Biochemist: Our target is a phage baseplate plug family protein from Parasutterella, and a nanobody is docked against it. Which surface does the binder cover? Numbering simply runs along each chain.
Target sequence: MKTYEIPLNSFAEEFNVEIQGVNYLLRTKWNEPLQEWTLDIGRSENDWLIRNLALVAGENLLQQYEHLKLGFGLIVVTDGDEKADPTETNLGTDSHLIVVTND
Starting nanobody: QVQLQESGGGLVQAGGSLRLSCAASAALSSFNQMGWYRQAPGKERAAAAAAYSDGRTAAADSVKGRFTISRDNAKNTVYLQMNSLKPEDTAVYYCAAFPNGLPAPWYWGQGTQVTVSS

Predicted structure:
């Protein structure tokens, strides 16, 4: 098992990242009503595979998406309290998005 | 090994402008993201602005409209143009770069101090 951090920031952003040789487009935004960060995962602006995935600490965020066969997991880990969810201001600094692979 | 060297910090009066530079020891095309982060005394480090390999940029709401991130690929340099500076912008500003592909380490510069007097 290997883990890798995807760099996030505490502002809305959209960027490409390569995971296991495959390009993904990631988009984050702060959902003010729900007080949570969300992540969209796609292959392009016109091919979104997952929308509004809540970035919460704990189990693999992609557990319910095994049918997509992405080949990796995603977890959120917060420094100092691994069970704490990201706050509006600490995404990317204290709360980290981690790719988990079976390399 | 990638090295990042910031420059352009200093003391400026409120309402003034500064341009920060970050020279990279590798071509900018080798990075998925480059950005500017800042840390004020007693506060957490926070992202100010980011530039991505596909030309997209993003910035924190607190600096939108005042700070502009840009790239000069020929000089392997990323800039942060900071206008309408406020005392709240006082911080150490760090350049950071994230290489293409995973796994990869973050690279960080040493930081440059920006002080905005009222």
């Amino acid at each position: 098992m290997k883990t890798y951090e995807i760099p996030l920031n505490s502002f809305a952003e959209e960027f490409n990242v390569e995971i296991q040789g495959v390009n993904y487009l990631l988009r984050t935004k702060w959902n003010e009503p729900l007080q949570e960060w969300t992540l969209d995962i796609g292959r392009s602006e016109n091919d979104w595979l997952i929308r509004n995935l809540a970035l919460v600490a704990g189990e693999n965020l992609l557990q319910q998406y095994e049918h997509l066969k992405l080949g990796f997991g995603l977890i959120v880990v917060t420094d100092g309290d691994e069970k704490a969810d990201p706050t509006e201001t600490n995404l990317g600094t204290d709360s980290h998005l981690i790719v988990v692979t079976n390399d | 090994q990638v090295q990042l060297q910031e420059s352009g910090g200093g003391l400026v009066q409120a309402g003034g402008s500064l341009r920060l530079s970050c020279a990279a020891s590798a071509a900018l095309s080798s990075f998925n993201q480059m950005g500017w982060y800042r840390q004020a005394p007693g506060k957490e480090r926070a992202a100010a602005a980011a530039a991505y390999s596909d030309g997209r940029t993003a910035a924190a709401d607190s600096v939108k409209g005042r700070f502009t991130i840009s790239r000069d690929n020929a000089k392997n340099t990323v800039y942060l143009q900071m206008n309408s500076l406020k005392p709240e912008d006082t911080a150490v500003y760090y350049c950071a770069a994230f290489p293409n592909g995973l796994p990869a380490p973050w690279y960080w510069g040493q930081g440059t101090q920006v002080t905005v007097s009222s």

Structural biologist: It covers a patch built from strands around Tyr4 and Glu13 to Asn16, plus loops carrying Pro7 to Ala12, Glu45 and Gly92. The patch mixes greasy spots, such as Pro7, Phe11 and Phe15, with acidic ones: Glu13, Glu14 and Glu45. The nanobody's CDR2 lies across the acids and Phe11, and its CDR3 reaches Pro7 and Tyr4. The structures are computed, and every effect on binding we discuss is a model's prediction, not a laboratory result.

Biochemist: Start with A58E, F98Y and L102E together. In the binder, Ala58 in CDR2 touches the target's Phe11 and Glu13, while in CDR3 Phe98 touches Pro7 and Leu102 touches Tyr4 and Val17. What's the likely effect?

Structural biologist: Likely a large loss in binding, so the starting design stays the current lead. The model can't place this variant reliably, so there are no new contacts to read. One plausible reason is that A58E puts a negative charge beside the target's Glu13, but the three mutations can't be separated.

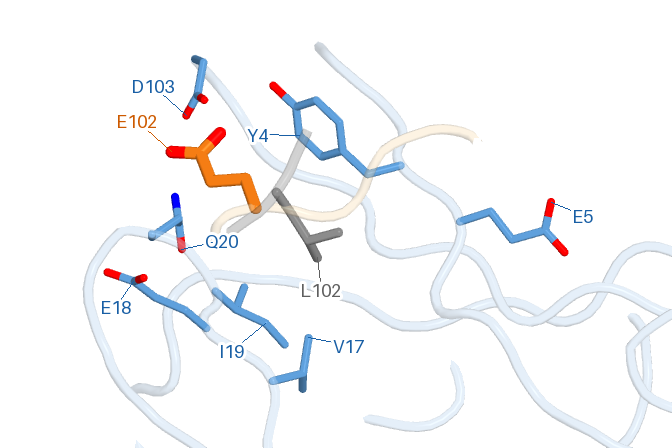
L102E in the binder, laid onto the earlier pose, near the target's Tyr4, Glu5 and Val17 (old side chain gray, new one orange, target residues blue). Dashes in these pictures mark polar contacts in a single prediction; the text counts only contacts that most of the models share.

Biochemist: Next, Q33G with A50V. Gln33 in CDR1 hydrogen-bonds to the target's Asn9, and Ala50 in CDR2 sits against Phe11. Describe how this variant binds compared with the current lead.

Structural biologist: It is predicted to bind far more weakly, and the lead is unchanged. Again no dependable pose emerges. Glycine has no side chain to replace glutamine's hydrogen bond, and valine is bulkier than alanine beside Phe11; either could contribute.

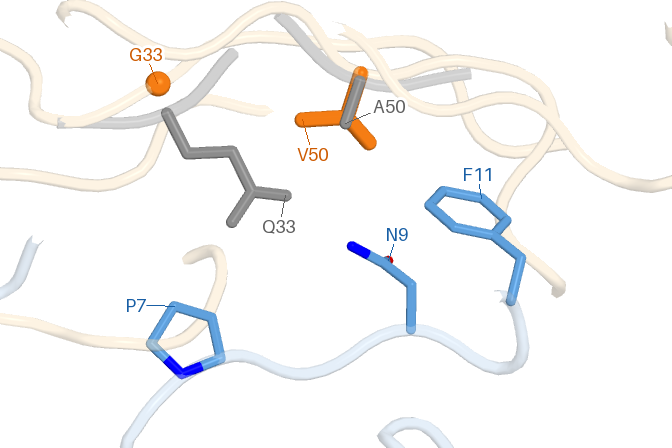
Q33G and A50V in the binder, laid onto the earlier pose, near the target's Pro7, Asn9 and Phe11.

Biochemist: D54Y and A59L, both in CDR2. Asp54 hydrogen-bonds to the target's Asn16, and Ala59 only grazes Phe11. Does this variant gain or lose affinity?

Structural biologist: It is expected to lose affinity, by a wide margin, so the lead stays put. The predicted interface is too uncertain to interpret. Tyrosine is much larger than aspartate and lacks its charge, which may cost the polar link to Asn16, though A59L could matter too.

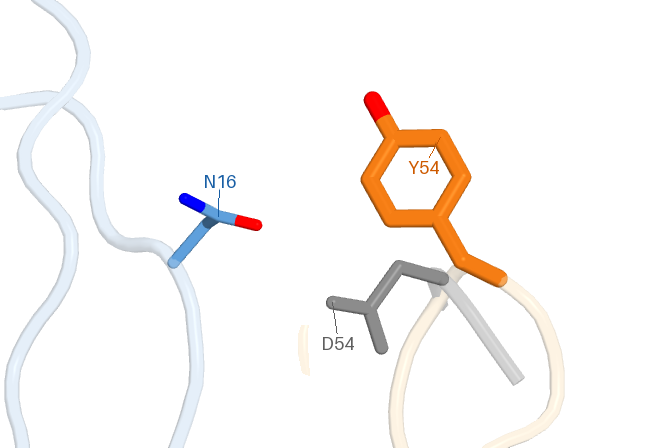
D54Y in the binder, near the target's Asn16.

Biochemist: L102S and P105Y in CDR3. Leu102 touches the target's Tyr4 and Val17; Pro105 has no lasting contact. Rate the pair: helps, hurts or neutral?

Structural biologist: Helps, according to the prediction, and this variant becomes the current lead. Neither Ser102 nor Tyr105 holds a steady contact with the target, so the contacts don't explain the gain, and it belongs to the pair.

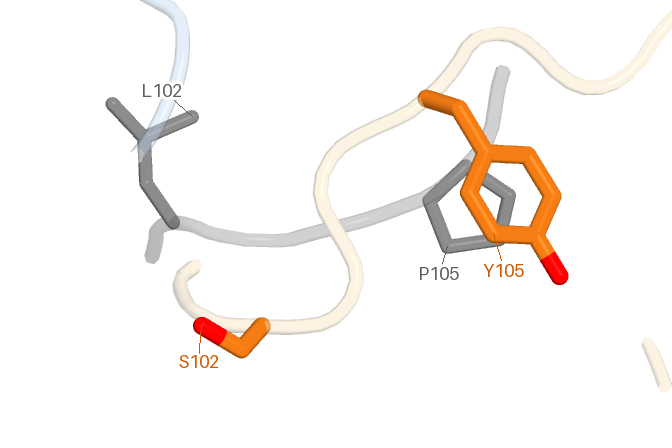
L102S and P105Y in the new pose with the old binder laid over it; no target residue is close enough to be drawn.

Biochemist: On that lead, N32D with Y52K. Asn32 in CDR1 only brushes the target's Pro7, Asn16 and Val17. Tyr52 in CDR2 hydrogen-bonds to Glu13 and rests on Phe15. What's the likely effect?

Structural biologist: Likely no real change, so neither mutation is carried forward. Asp32 now sits against Pro7. Lys52 forms a salt bridge with Glu13, hydrogen-bonds to the backbone of Pro7 and keeps Phe15, but Gln33 gives up its own hydrogen bond to that backbone. The exchange may roughly balance.

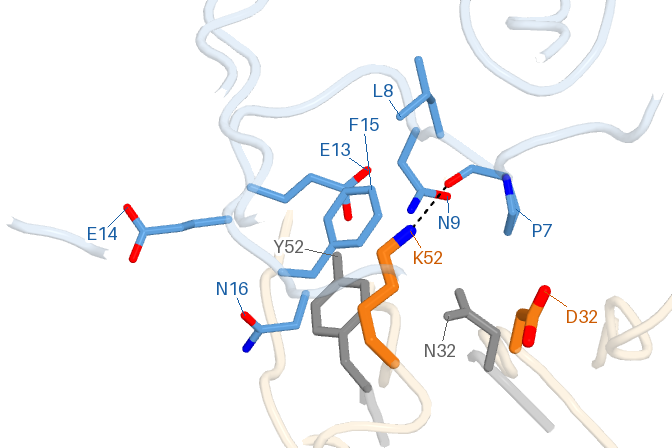
N32D and Y52K in the binder, near the target's Pro7, Glu13, Phe15 and Asn16.

Biochemist: Q33N alone. In the current lead, Gln33 hydrogen-bonds to the target's Asn9 and to the backbone of Pro7. How does this variant bind compared with that lead?

Structural biologist: It is predicted to bind more weakly, and the lead keeps Gln33. Asn33 still touches Pro7 but makes neither hydrogen bond, probably because its side chain is shorter. The binder's Glu44 picks up a hydrogen bond to Thr89, apparently not enough to compensate.

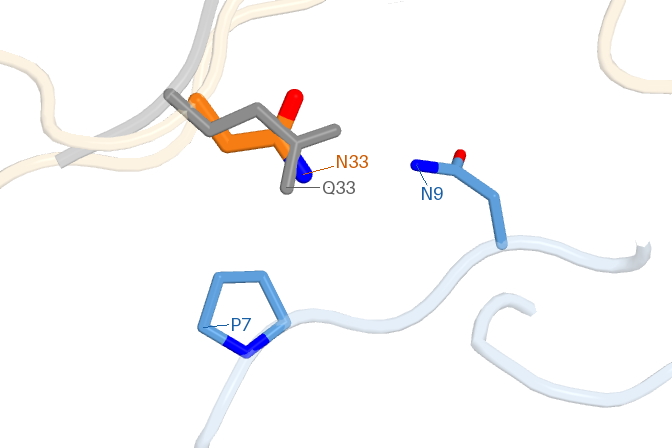
Q33N in the binder, near the target's Pro7 and Asn9.

Biochemist: P99L, in CDR3, where Pro99 has no steady contact with the target. Does affinity rise or fall?

Structural biologist: Neither; predicted affinity is essentially unchanged, and the lead stands. Leu99 makes no steady contact either, which fits a position facing away from the interface.

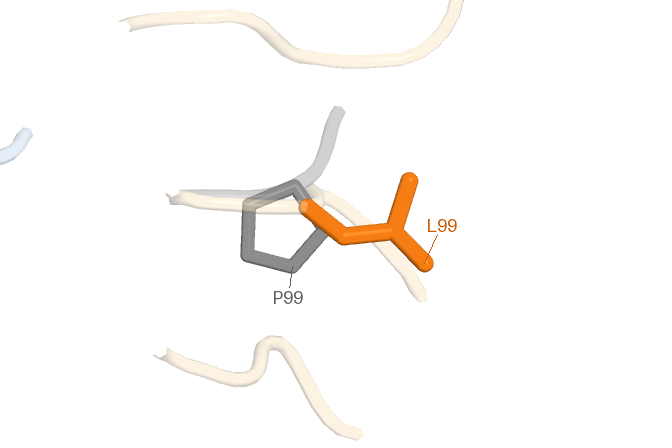
P99L in the binder; no target residue is close enough to be drawn.

Biochemist: N32D by itself, replacing an Asn32 that just brushes Pro7, Asn16 and Val17 of the target. Helps, hurts or neutral?

Structural biologist: Neutral, by the prediction, so the lead keeps Asn32. Asp32 has no lasting contact here. A weakly engaged residue has been swapped for one of similar size, so little change is reasonable.

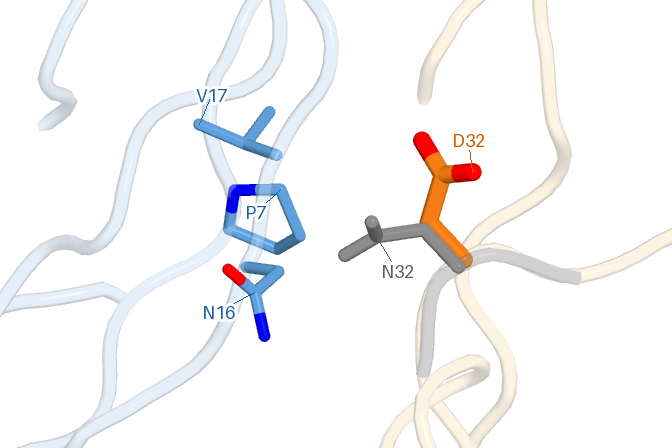
N32D in the binder, near the target's Pro7, Asn16 and Val17.

Biochemist: F98S. Phe98 in CDR3 lies against the target's Glu5 and Pro7. What's the likely effect?

Structural biologist: Likely a loss in binding, and the lead is retained. Ser98 makes no steady contact, and the whole binder shifts: Tyr52 trades Phe15 for Pro7, and Asp54 drops its hydrogen bond to the backbone of Asn16. Serine is probably too small and polar to replace the aromatic ring against Pro7.

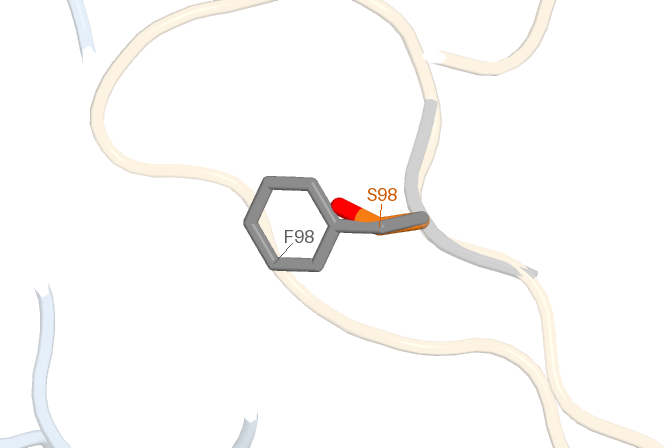
F98S in the new pose with the old binder laid over it; no target residue is close enough to be drawn.

Biochemist: D54W, R56E and A104R. Asp54 hydrogen-bonds to the side chain and backbone of the target's Asn16, Arg56 forms salt bridges with Glu14 and Glu45, and Ala104 touches nothing steadily. How does this variant compare with the current lead?

Structural biologist: It is predicted to bind far more weakly, leaving the lead as it was. No trustworthy pose results. R56E is a likely contributor, since it sets a negative charge against two glutamates, but the mutations came together.

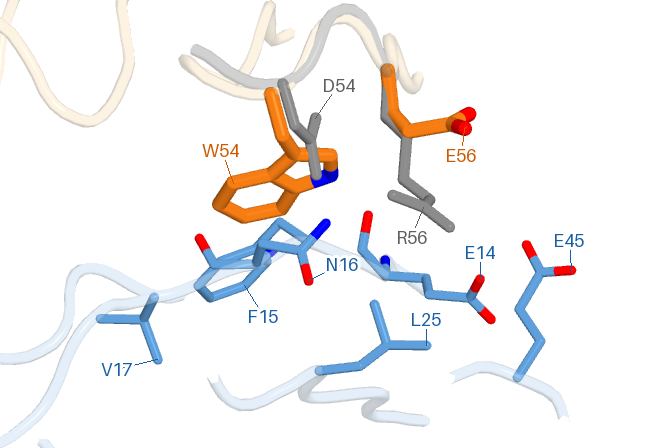
D54W and R56E in the binder, laid onto the earlier pose, near the target's Glu14, Asn16 and Glu45.

Biochemist: Q33N, Y52K and N100K together. Gln33 hydrogen-bonds to the target's Asn9 and the backbone of Pro7, Tyr52 engages Glu13 and Phe15, and Asn100 in CDR3 has no steady contact. Gain or loss of affinity?

Structural biologist: It is expected to gain affinity, and it becomes the current lead. Lys52 makes the Glu13 salt bridge, bonds to the backbone of Pro7 and rests on Phe15. Asn33 now keeps the hydrogen bond to Asn9, which it lacks when introduced alone. Lys100 touches nothing steadily. The new charge pairing may help, but the gain belongs to the combination.

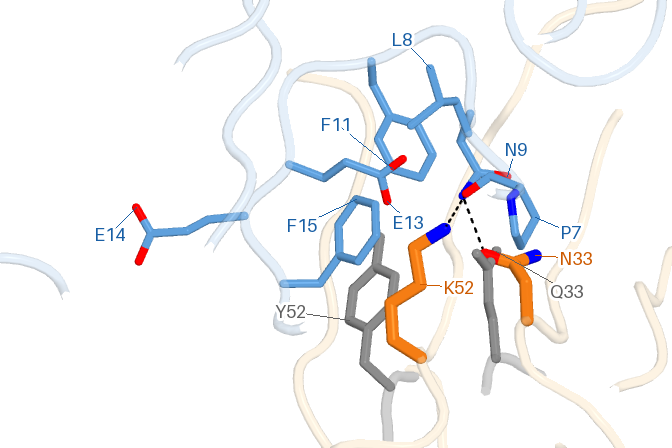
Q33N and Y52K in the binder, near the target's Pro7, Asn9, Glu13 and Phe15.

Biochemist: From there, N33S, R56M and A59K. Asn33 bonds to the target's Asn9 and touches Pro7, Arg56 pairs with Glu14 and Glu45, and Ala59 grazes Phe11. Rate it.

Structural biologist: Hurts, by the prediction, so the lead doesn't change. Met56 still covers Glu14 and Phe15 but, being uncharged, has no salt bridges. Ser33 keeps Pro7 and loses Asn9, Lys59 merely grazes Phe11, and Trp106 lets go of Gly92 and Thr93. The lost charge pairing is a likely factor, not a proven one.

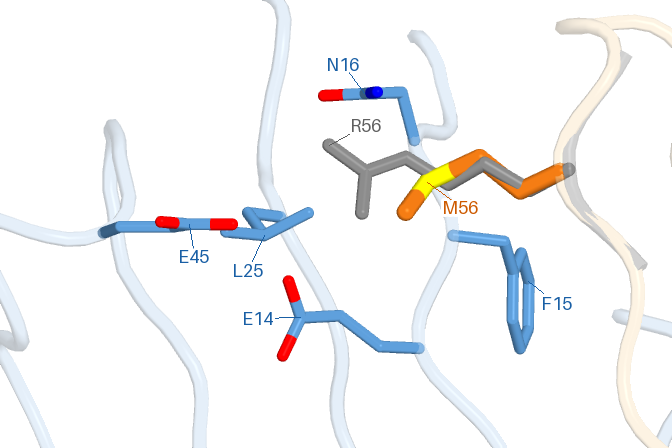
R56M in the binder, near the target's Glu14, Phe15 and Glu45.

Biochemist: K52L, R56K and F98G. Lys52 pairs with the target's Glu13, Arg56 with Glu14 and Glu45, and Phe98 covers Glu5 and Pro7. What's the likely effect?

Structural biologist: Likely a large loss in binding; the lead remains. The model settles on no clear pose. K52L removes a positive charge facing Glu13 and F98G removes an aromatic side chain, so either may be to blame. R56K preserves charge, but its own effect is hidden.

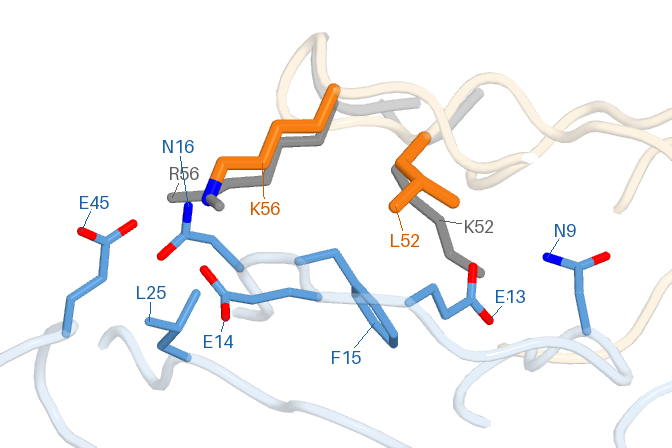
K52L and R56K in the binder, laid onto the earlier pose, near the target's Glu13, Glu14, Phe15 and Glu45.

Biochemist: A50Y and A58V in CDR2. Both alanines sit against the target's Phe11, and Ala58 also meets Glu13. How does this variant bind relative to the lead?

Structural biologist: It is predicted to bind much more weakly, so both alanines stay. The pose is unreliable. Both mutations add bulk where small residues meet Phe11, so crowding is a fair inference.

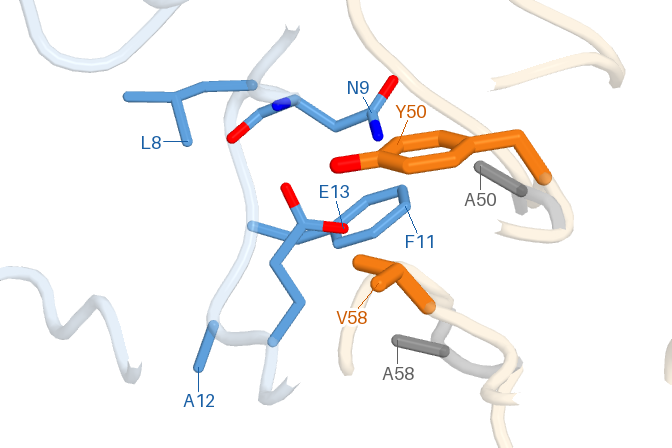
A50Y and A58V in the binder, laid onto the earlier pose, near the target's Phe11 and Glu13.

Biochemist: N33D, D54F and A59L. Asn33 bonds to the target's Asn9, Asp54 bonds to Asn16, and Ala59 grazes Phe11. Does it gain or lose affinity?

Structural biologist: It is expected to lose a great deal of affinity, and the lead holds. There is no dependable interface to inspect. Phenylalanine can't make aspartate's side-chain hydrogen bonds to Asn16, which may be part of it; the other two mutations can't be excluded.

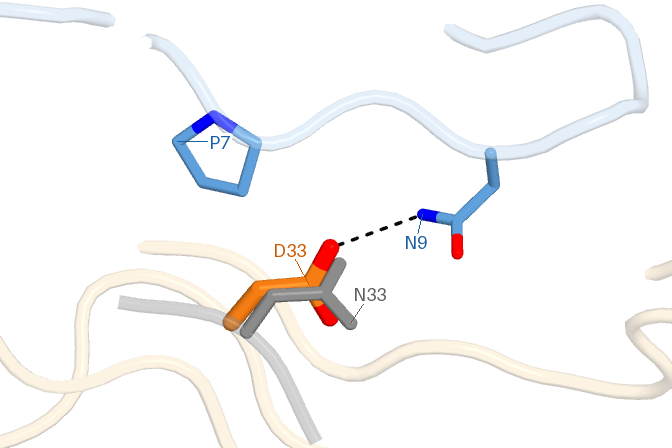
N33D in the binder, near the target's Pro7 and Asn9.

Biochemist: K52Y with F98Y. Lys52 pairs with the target's Glu13, and Phe98 covers Glu5 and Pro7. Helps, hurts or neutral?

Structural biologist: Hurts, and badly, in the prediction; the lead is kept. This pose is readable. Tyr52 hydrogen-bonds to Glu13 without a salt bridge, and Tyr98 gains a bond to the backbone of Glu5. Asn33, however, loses Asn9. Losing the lysine's charge may matter, but these contacts don't fully explain so large a drop.

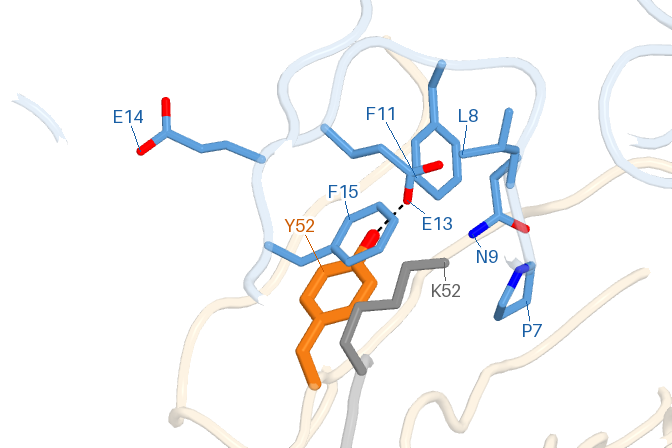
K52Y in the binder, near the target's Pro7, Phe11, Glu13 and Phe15.

Biochemist: N32D, now on the lead carrying Asn33, Lys52 and Lys100. Asn32 rests against the target's Pro7. What's the likely effect?

Structural biologist: Likely a gain in binding, and this variant becomes the current lead. Asp32 still rests against Pro7, while Ser102 gains a hydrogen bond to the backbone of Thr3. That extra bond may help, but the contacts don't show why the same mutation is neutral in the earlier background.

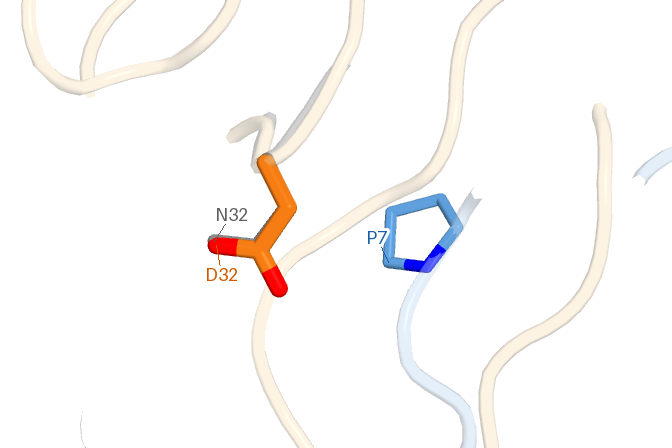
N32D in the binder, near the target's Pro7.

Biochemist: A58L and F98L. Ala58 touches the target's Phe11 and Glu13; Phe98 covers Glu5 and Pro7. Compare it with the current lead.

Structural biologist: It is predicted to bind far more weakly, so the lead is untouched. No pose can be trusted. Leucine is bulky for the spot beside Phe11, and at 98 it lacks an aromatic ring; the two effects can't be split.

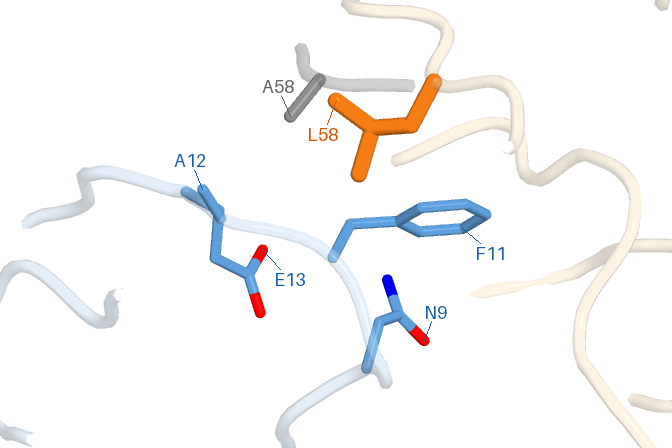
A58L in the binder, near the target's Phe11 and Glu13.

Biochemist: K52I alone. Lys52 pairs with the target's Glu13, bonds to the backbone of Pro7 and rests on Phe15. Gain or loss of affinity?

Structural biologist: It is expected to lose affinity, heavily, and the lead keeps Lys52. The pose is not reliable, but only one residue has changed. Isoleucine can neither pair with Glu13 nor hydrogen-bond through its side chain, the likeliest reason.

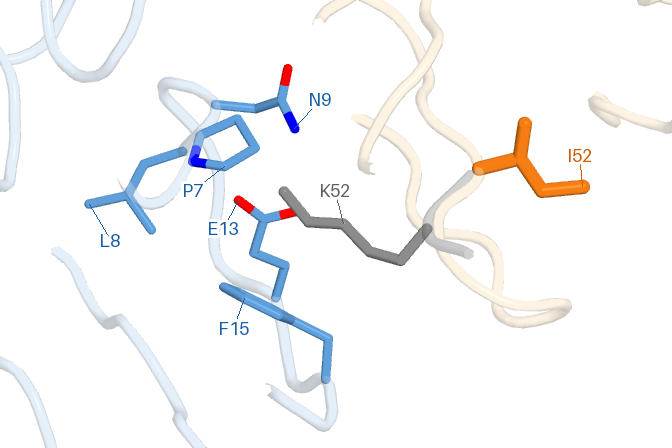
K52I in the binder, laid onto the earlier pose, near the target's Pro7, Glu13 and Phe15.

Biochemist: Which design comes out on top?

Structural biologist: The one with N32D, Q33N, Y52K, N100K, L102S and P105Y, predicted to bind far more tightly than the start.
Best design: QVQLQESGGGLVQAGGSLRLSCAASAALSSFDNMGWYRQAPGKERAAAAAAKSDGRTAAADSVKGRFTISRDNAKNTVYLQMNSLKPEDTAVYYCAAFPKGSPAYWYWGQGTQVTVSS

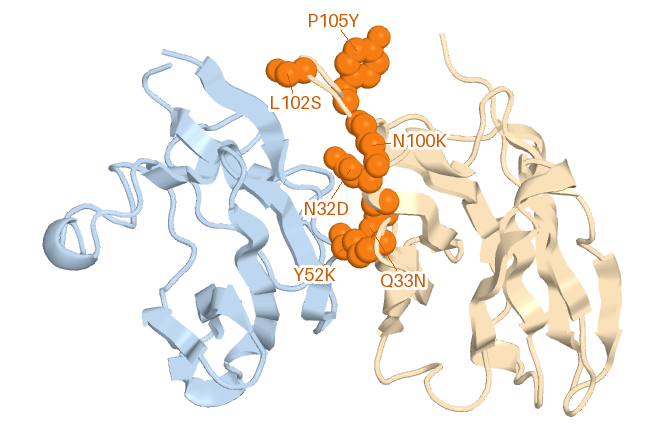
The whole complex, target pale blue and binder pale orange, with the side chains that differ from the start as orange spheres.

Biochemist: So what does this target want from a binder?

Structural biologist: The predictions favor positive charge over its acids: Lys52 facing Glu13, and Arg56 facing Glu14 and Glu45. Tyrosine at 52 serves the starting design, but greasy residues there look poor, and isoleucine fails on its own. Phe11 seems to want small neighbors, so keep Ala50 and Ala58; every larger replacement tried there fares badly, though always with a partner mutation. Keep Phe98 over Pro7, since serine alone weakens binding. Keep Asp54 for Asn16; aromatic replacements coincide with large losses, again never in isolation.

Biochemist: And CDR1, and the rest of CDR3?

Structural biologist: Those depend on context. Position 33 should reach Asn9 with a polar side chain: glutamine does so in the start, asparagine only alongside the later changes. Asp32 helps only in that later background. Ser102 can reach Thr3, whereas Lys100 and Tyr105 arrive in winning combinations without steady contacts, so their own value remains open.